Engineer: The target is a bacterial PilT domain-containing protein: MMLNKIFIDTGAYLARFHKRDRRHEDSVKIWDIIKANSSIKTYTTNHVIDELATLLARRTNYEFSGTKLREIYKSKYPIIIRPGNEDEKESIKIFNKYSDHQISFTDCLSFVVMKRLEITQVFTFDKHFQYAGFTIVP

The starting binder is a nanobody: QVQLVESGGGLVQAGGSLRLSCAASGITSGLVVMAWYRQDPGKQRALVARISNAAVIYYDDSVKGRFTISRDNAKNTVHLQMNSLKPEDTAVYYCNAFILSESRNYWGQGTQVTVSS

Computed backbone of the complex, before any changes:
């Protein structure tokens, strides 16, 4: 596997920061690989970070989640993409088209951004990305 | 075929040292994390230390300052230098490799470390 660009989904962060998550050990190993290899470019959206902040706060506490939010925004990586109007319009079409598949709007935004930026790989534990035609890591 | 072969275990007196080695073969990717785990009788394997191919390193708190993990990237060999050994360090130690391209963990057969009082 040649890993040049990778999109970071909510579950990757959640598993990293919540030590009691059953996927924690695998998540931190993947994060170690990313940190060790500066040629790997990482991306996410502000919507993923919004979702993460809420979920992490509920599973731990708001002070801890706020600390992690500040750390993410201060970091050089991942690059935080803010979807534009056209991204949103396309995401709404995907959300409506696949309403029976229980795909979140955040995931739809991620799919649109990934396609536009030609990012084929995603660090996630959510199989919806695989069904959308992306290569999931792990 | 990824294979991991541990060596260097044995019997040592408290306060002594051992150096564990793990020779990995069949790894064709540089996207790998090597680790040492230990297993006490009747318990789950527990992480002792892990190292990436670029020396991103983590130690369990119980071994910090006493154990050093290192890796020879050219030979895909990982080592665990175990100093100031205590009877509580007695366990079976396992080499582990996580290979990202396969999304898989590989395990060695384990090597016994016994620290006598």

How does it sit?

Analyst: Every structure and binding outcome here is computed by a model rather than measured. Numbering runs sequentially along each chain, without an antibody scheme.

The nanobody lies along the target helix spanning E25 to A36. From CDR1, L31 rests against target L3 and I33, and V33 against K29 and I33. From CDR3, F98 covers target K29, I30 and I33, while L100 meets I30, I33 and V137. Binder S101 and S103 reach target M1 and P138, respectively.

Polar contacts cluster around target K29, which hydrogen-bonds with binder Y37, N96 and N105. Y37 also bonds to target E25, and N105 to D26. In CDR2, R50 lies against target V28 and forms a salt bridge with D32, A54 touches A36, and V56 meets D32 and A36.

Engineer: The first step is G30N, in the binder's CDR1. What happens?

Analyst: The predicted effect is strongly positive. Glycine has no steady contact with the target, whereas asparagine grazes target N37, and binder V56 gains packing against target K35. So light a touch hardly explains the gain, but replacing flexible glycine may also steady the loop. G30N joins the parent sequence, the best design so far, on which each new edit is made.

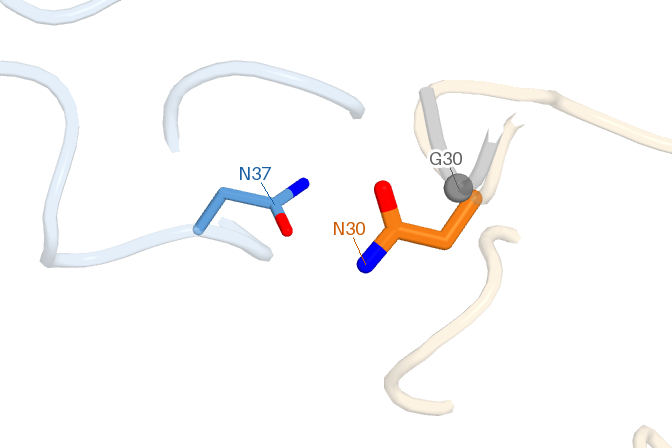
G30N beside target N37, with the old side chain in gray, the new one in orange and the target in blue. In every panel, a dashed line is a polar contact in that particular model; only those that persist from model to model count as bonds in the text.

Engineer: What about S52D, in CDR2?

Analyst: It is predicted to diminish binding sharply. Serine lightly brushes target D32 and A36, and with aspartate the model cannot place the binder reliably. A larger side chain may not fit, and repulsion from D32 could add to the cost. S52 stays.

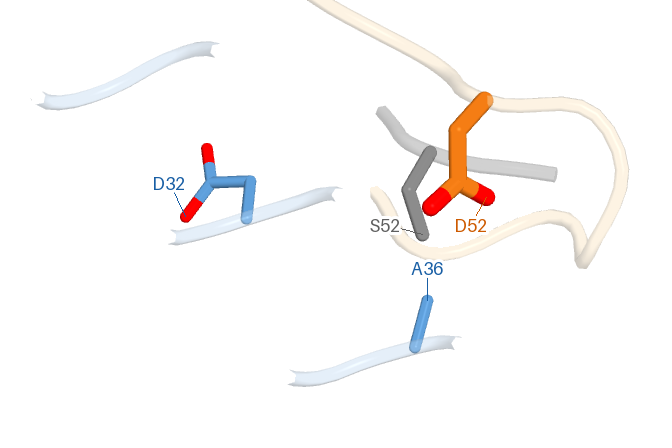
S52D with target D32 and A36.

Engineer: And A54E, in the same loop?

Analyst: This design is more likely to bind, by the model. Alanine's packing against target A36 is lost, and glutamate finds no steady partner. However, binder N53 now rests against A36 and hydrogen-bonds to its backbone. The benefit therefore seems indirect, perhaps from a shift in the loop. The parent sequence now carries G30N and A54E.

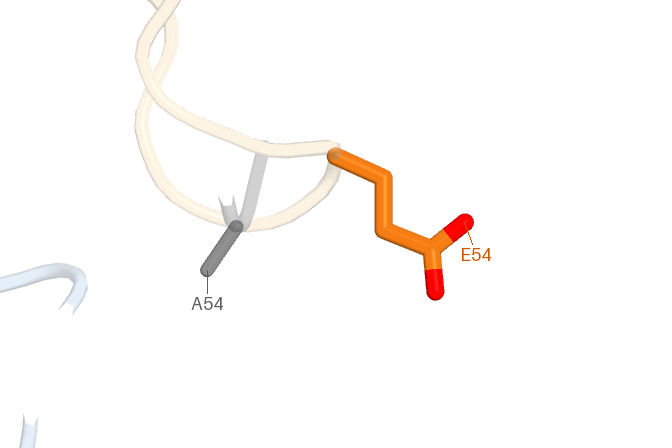
A54E, with the old binder laid onto the new pose and no target residue near enough to draw.

Engineer: How does N105D fare in CDR3?

Analyst: Its predicted effect is strongly negative, so it is dropped. Asparagine hydrogen-bonds to target D26 and K29, while the aspartate variant has no dependable pose. An acid might suit the lysine, but it gives up the amide's hydrogen-bond donor and probably puts negative charge beside D26.

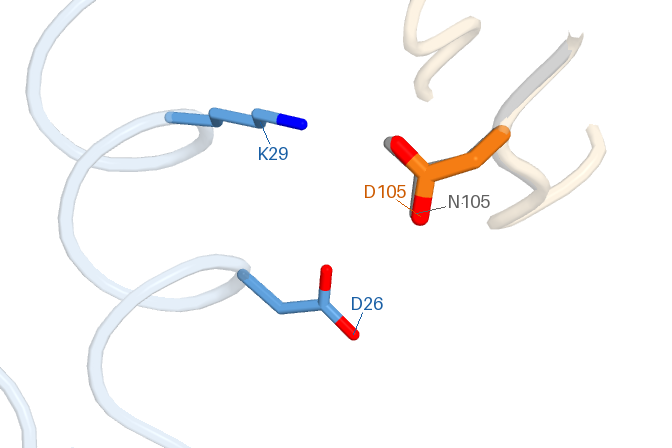
N105D laid onto the earlier pose, with target D26 and K29.

Engineer: What does V32N do in CDR1?

Analyst: It makes the design far less likely to bind, by the model. Valine only grazes target I33, and asparagine packs against it more fully, while binder E54 gains contact with target A36. But binder L31 loses its packing against target L3, I33 and N37. The closer contact apparently comes at the expense of a more valuable neighbor, so V32 stays.

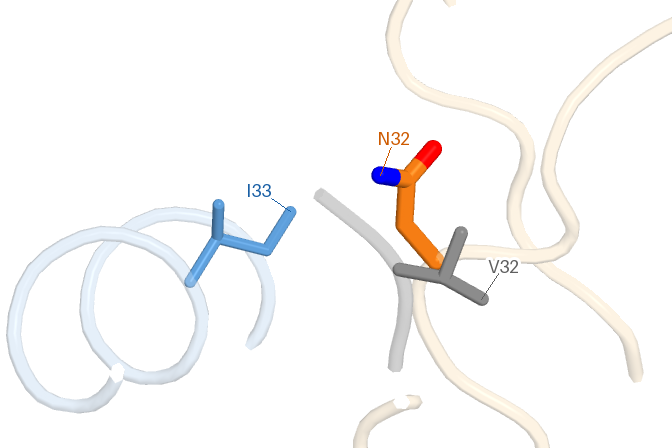
V32N beside target I33.

Engineer: And the same substitution next door, V33N?

Analyst: That edit is predicted to diminish binding greatly and is set aside. Valine sits against target K29 and I33, but with asparagine the binder's placement becomes uncertain. Isoleucine and the hydrocarbon stem of lysine offer a greasy surface, where an amide would probably shed water without finding replacement hydrogen bonds.

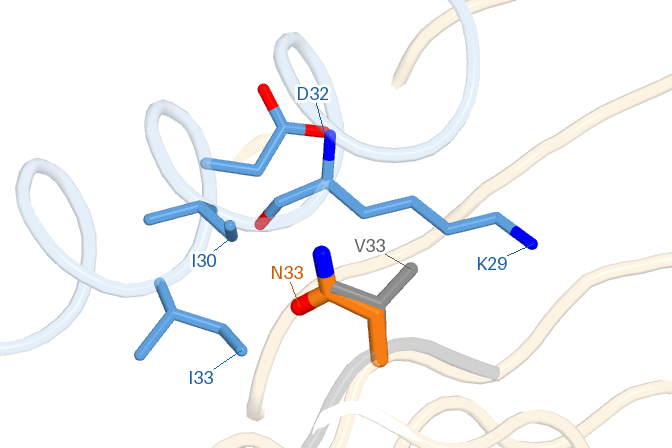
V33N laid onto the earlier pose, with target K29, I30, D32 and I33.

Engineer: What comes of N96P, at the base of CDR3?

Analyst: The predicted effect is negative and large. Asparagine hydrogen-bonds to target K29, and no trustworthy pose emerges with proline. Its ring cannot supply that bond and may also distort the backbone leading into the loop. The parent sequence is unchanged.

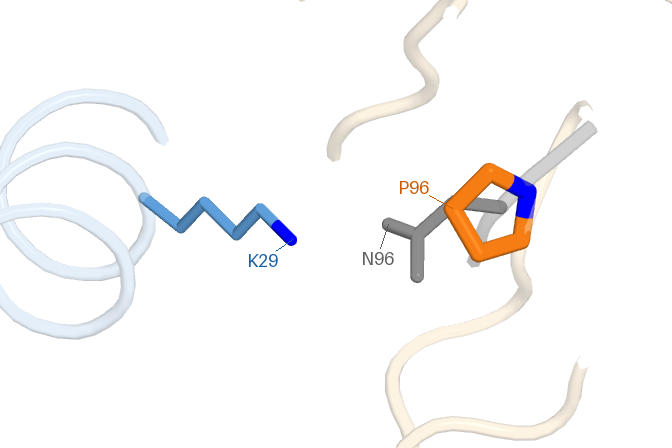
N96P laid onto the earlier pose, beside target K29.

Engineer: How about N105Q?

Analyst: By the model, this variant is much less likely to bind. Asparagine's bonds to target D26 and K29 give way to an unresolved interface, although glutamine keeps the amide and adds only a methylene. Taken with N105D, this suggests that the site needs both the amide and the shorter reach. N105 remains.

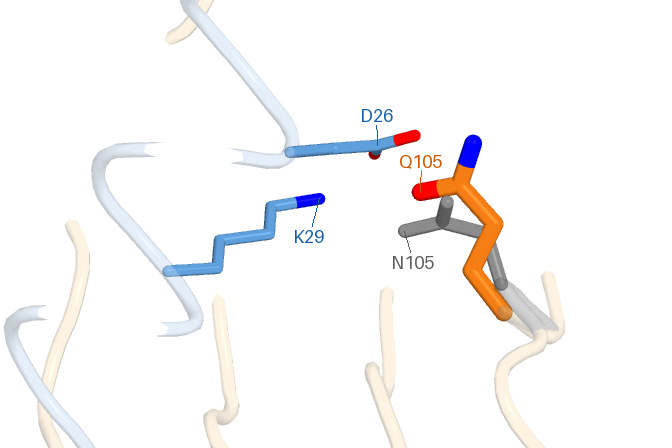
N105Q laid onto the earlier pose, with target D26 and K29.

Engineer: The next step is V32M. What does it do?

Analyst: It is predicted to diminish binding, though less than V32N. Methionine, like valine, only skims target I33. Binder E54 gains packing against target A36, while N53 loses both its packing and its backbone hydrogen bond there. Both replacements disturb other binder residues, so valine probably helps position the surrounding loops, and it is kept.

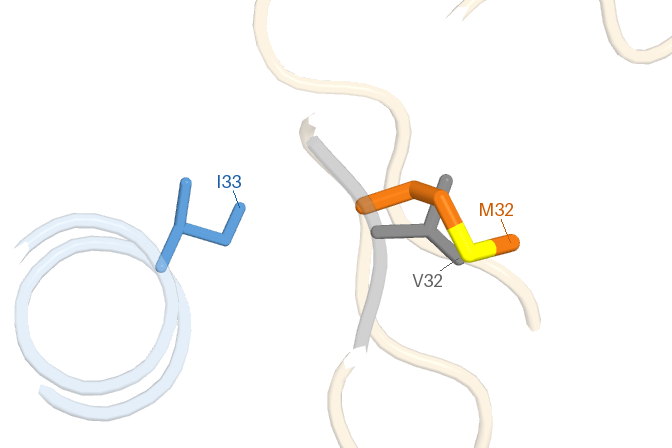
V32M beside target I33.

Engineer: And S103L, in CDR3?

Analyst: This step has a strongly negative predicted effect and is not carried forward. Serine lies against target P138, whereas the leucine variant has no convincing placement. Leucine could suit proline chemically, so bulk may be the problem, but the contacts do not settle it.

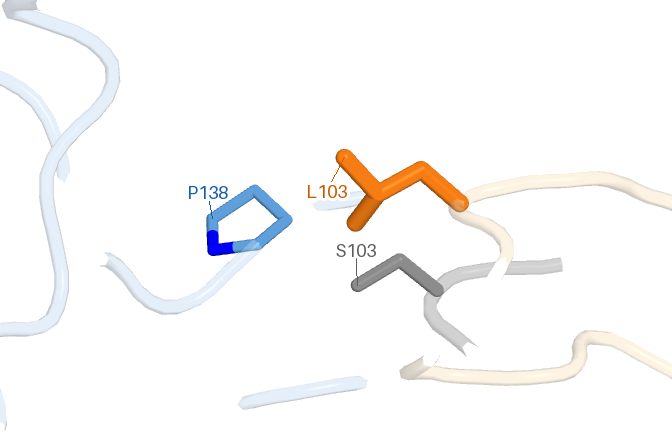
S103L beside target P138.

Engineer: What happens with S52Y?

Analyst: The design becomes far less likely to bind, according to the model. In the current parent sequence, serine fits against target D32. With tyrosine the complex is poorly defined, plausibly because the ring has too little room beside the helix. Serine is retained.

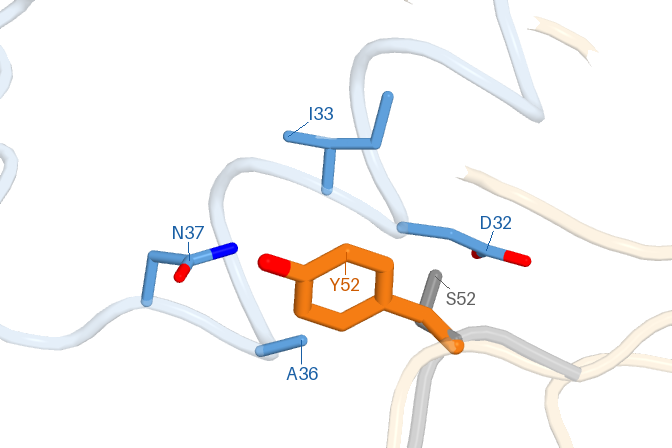
S52Y laid onto the earlier pose, with target D32, I33, A36 and N37.

Engineer: What about L31D, in CDR1?

Analyst: The edit is expected to diminish binding severely, so L31 stays. Leucine nestles against target L3, I33 and N37, while aspartate leaves the model without a reliable arrangement. Placing a short, charged side chain on this largely hydrophobic patch probably sacrifices packing and adds the cost of burying a charge.

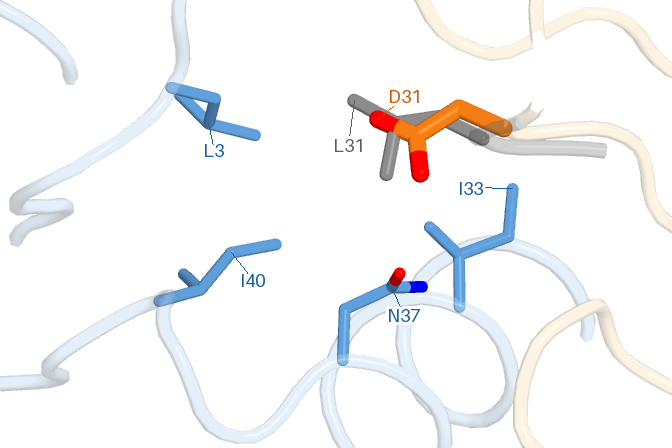
L31D laid onto the earlier pose, with target L3, I33, N37 and I40.

Engineer: How does R50V, in CDR2, compare with the parent sequence?

Analyst: It is much less likely to bind, by the model, and is discarded. Arginine combines packing against target V28 with a salt bridge to D32, and the valine variant cannot be positioned with confidence. Valine offers hydrophobic surface, but it lacks the reach and charge that this site seems to need.

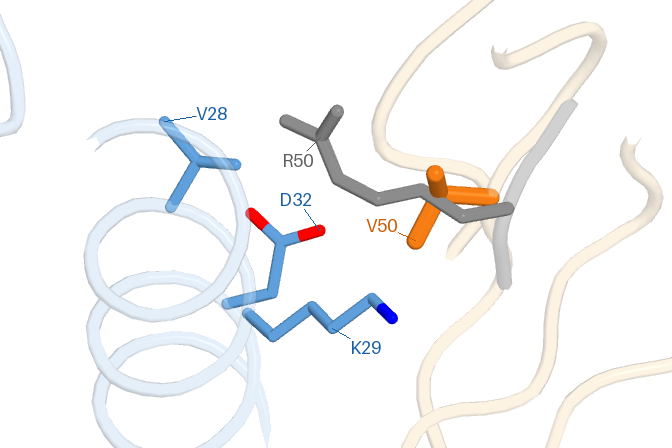
R50V laid onto the earlier pose, with target V28, K29 and D32.

Engineer: And L100I, in CDR3?

Analyst: A large negative effect is predicted. Leucine contacts target L3, I30, I33 and V137, and isoleucine meets the same residues, so the contacts do not explain the result. Branching closer to the backbone might alter the fit or the loop's shape. The parent sequence keeps leucine.

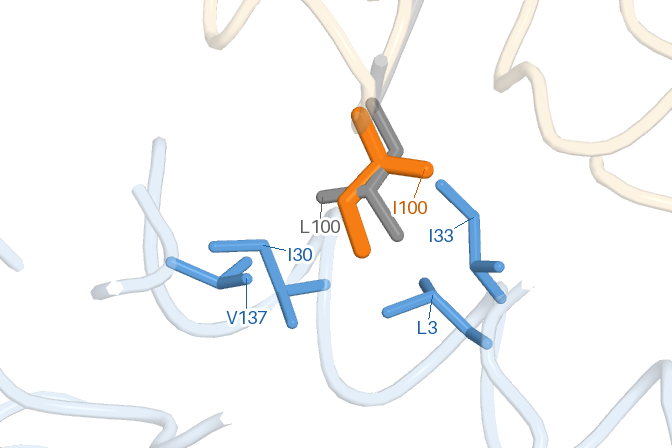
L100I with target L3, I30, I33 and V137.

Engineer: What does R50H do?

Analyst: It is predicted to diminish binding steeply. Arginine's contacts with target V28 and D32 give way to an uncertain pose. Histidine is shorter and mostly uncharged at neutral pH, so, like valine, it probably cannot replace the salt bridge. R50 stays.

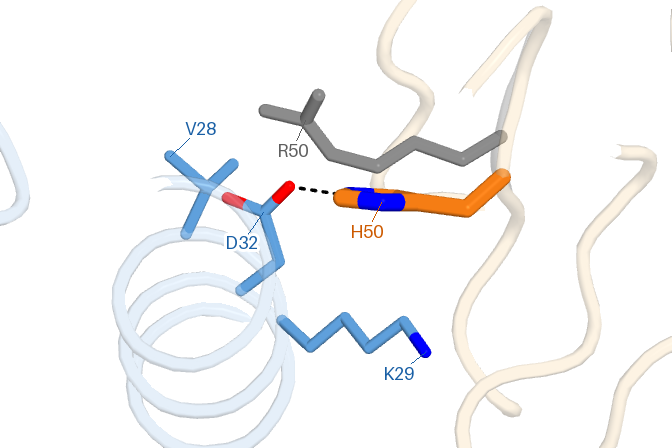
R50H with target V28, K29 and D32.

Engineer: And S52K?

Analyst: The predicted effect is strongly negative, and the edit is dropped. Serine rests against target D32, and although lysine could in principle pair with that acid, no dependable pose appears. Acidic, aromatic and basic replacements all fare badly here, which points to size as the shared problem.

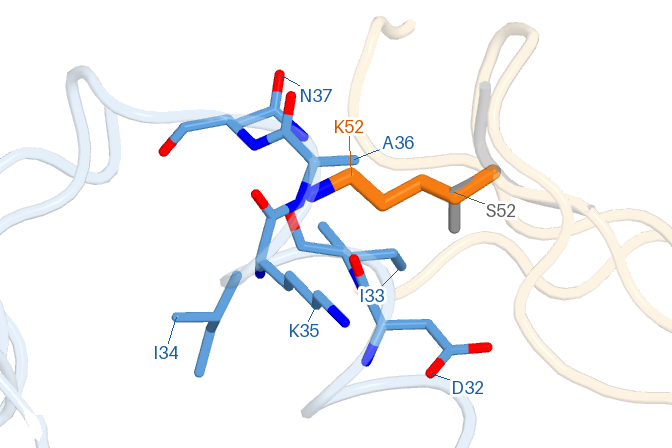
S52K laid onto the earlier pose, with target D32 through N37.

Engineer: Which design comes out best overall?

Analyst: The one carrying G30N and A54E. By the model, it is far more likely to bind than the start, and its interface is confidently predicted.

Its sequence is: QVQLVESGGGLVQAGGSLRLSCAASGITSNLVVMAWYRQDPGKQRALVARISNEAVIYYDDSVKGRFTISRDNAKNTVHLQMNSLKPEDTAVYYCNAFILSESRNYWGQGTQVTVSS

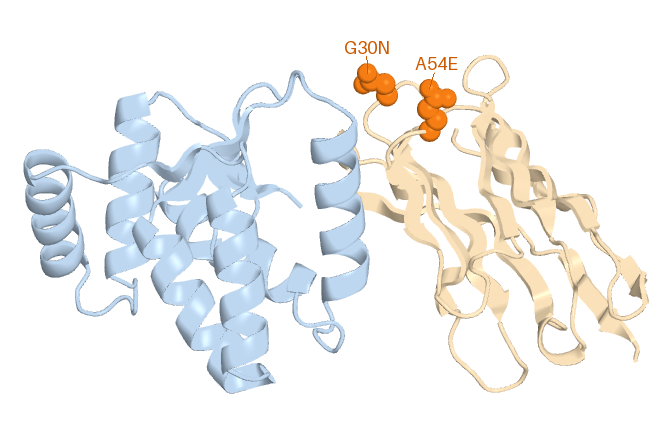
The whole final complex, with the target in pale blue, the binder in pale orange and the side chains changed by G30N and A54E as orange spheres.

Engineer: So what does this target want from a binder?

Analyst: The predictions favor hydrophobic cover around target I33, supplied by binder L31, V33, F98 and L100. Beside it, they favor neutral hydrogen-bonding side chains, binder Y37, N96 and N105, for target E25, D26 and K29. Target D32 suits the long, positive R50, with a small S52 and a nonpolar V56 alongside. At the edges, binder N53 bonds to the backbone of target A36, and the small S103 meets target P138. Asparagine at binder position 30 and glutamate at 54 are favored too, probably in part through their effect on neighbors.

In the binder, the predictions argue against putting polar groups at 31 or 33, adding bulk at 52 or 103, losing the charge and reach at 50, or placing proline at 96. They also favor keeping V32, despite its faint contact with the target. Even edits as conservative as L100I, N105D and N105Q are predicted to diminish binding greatly.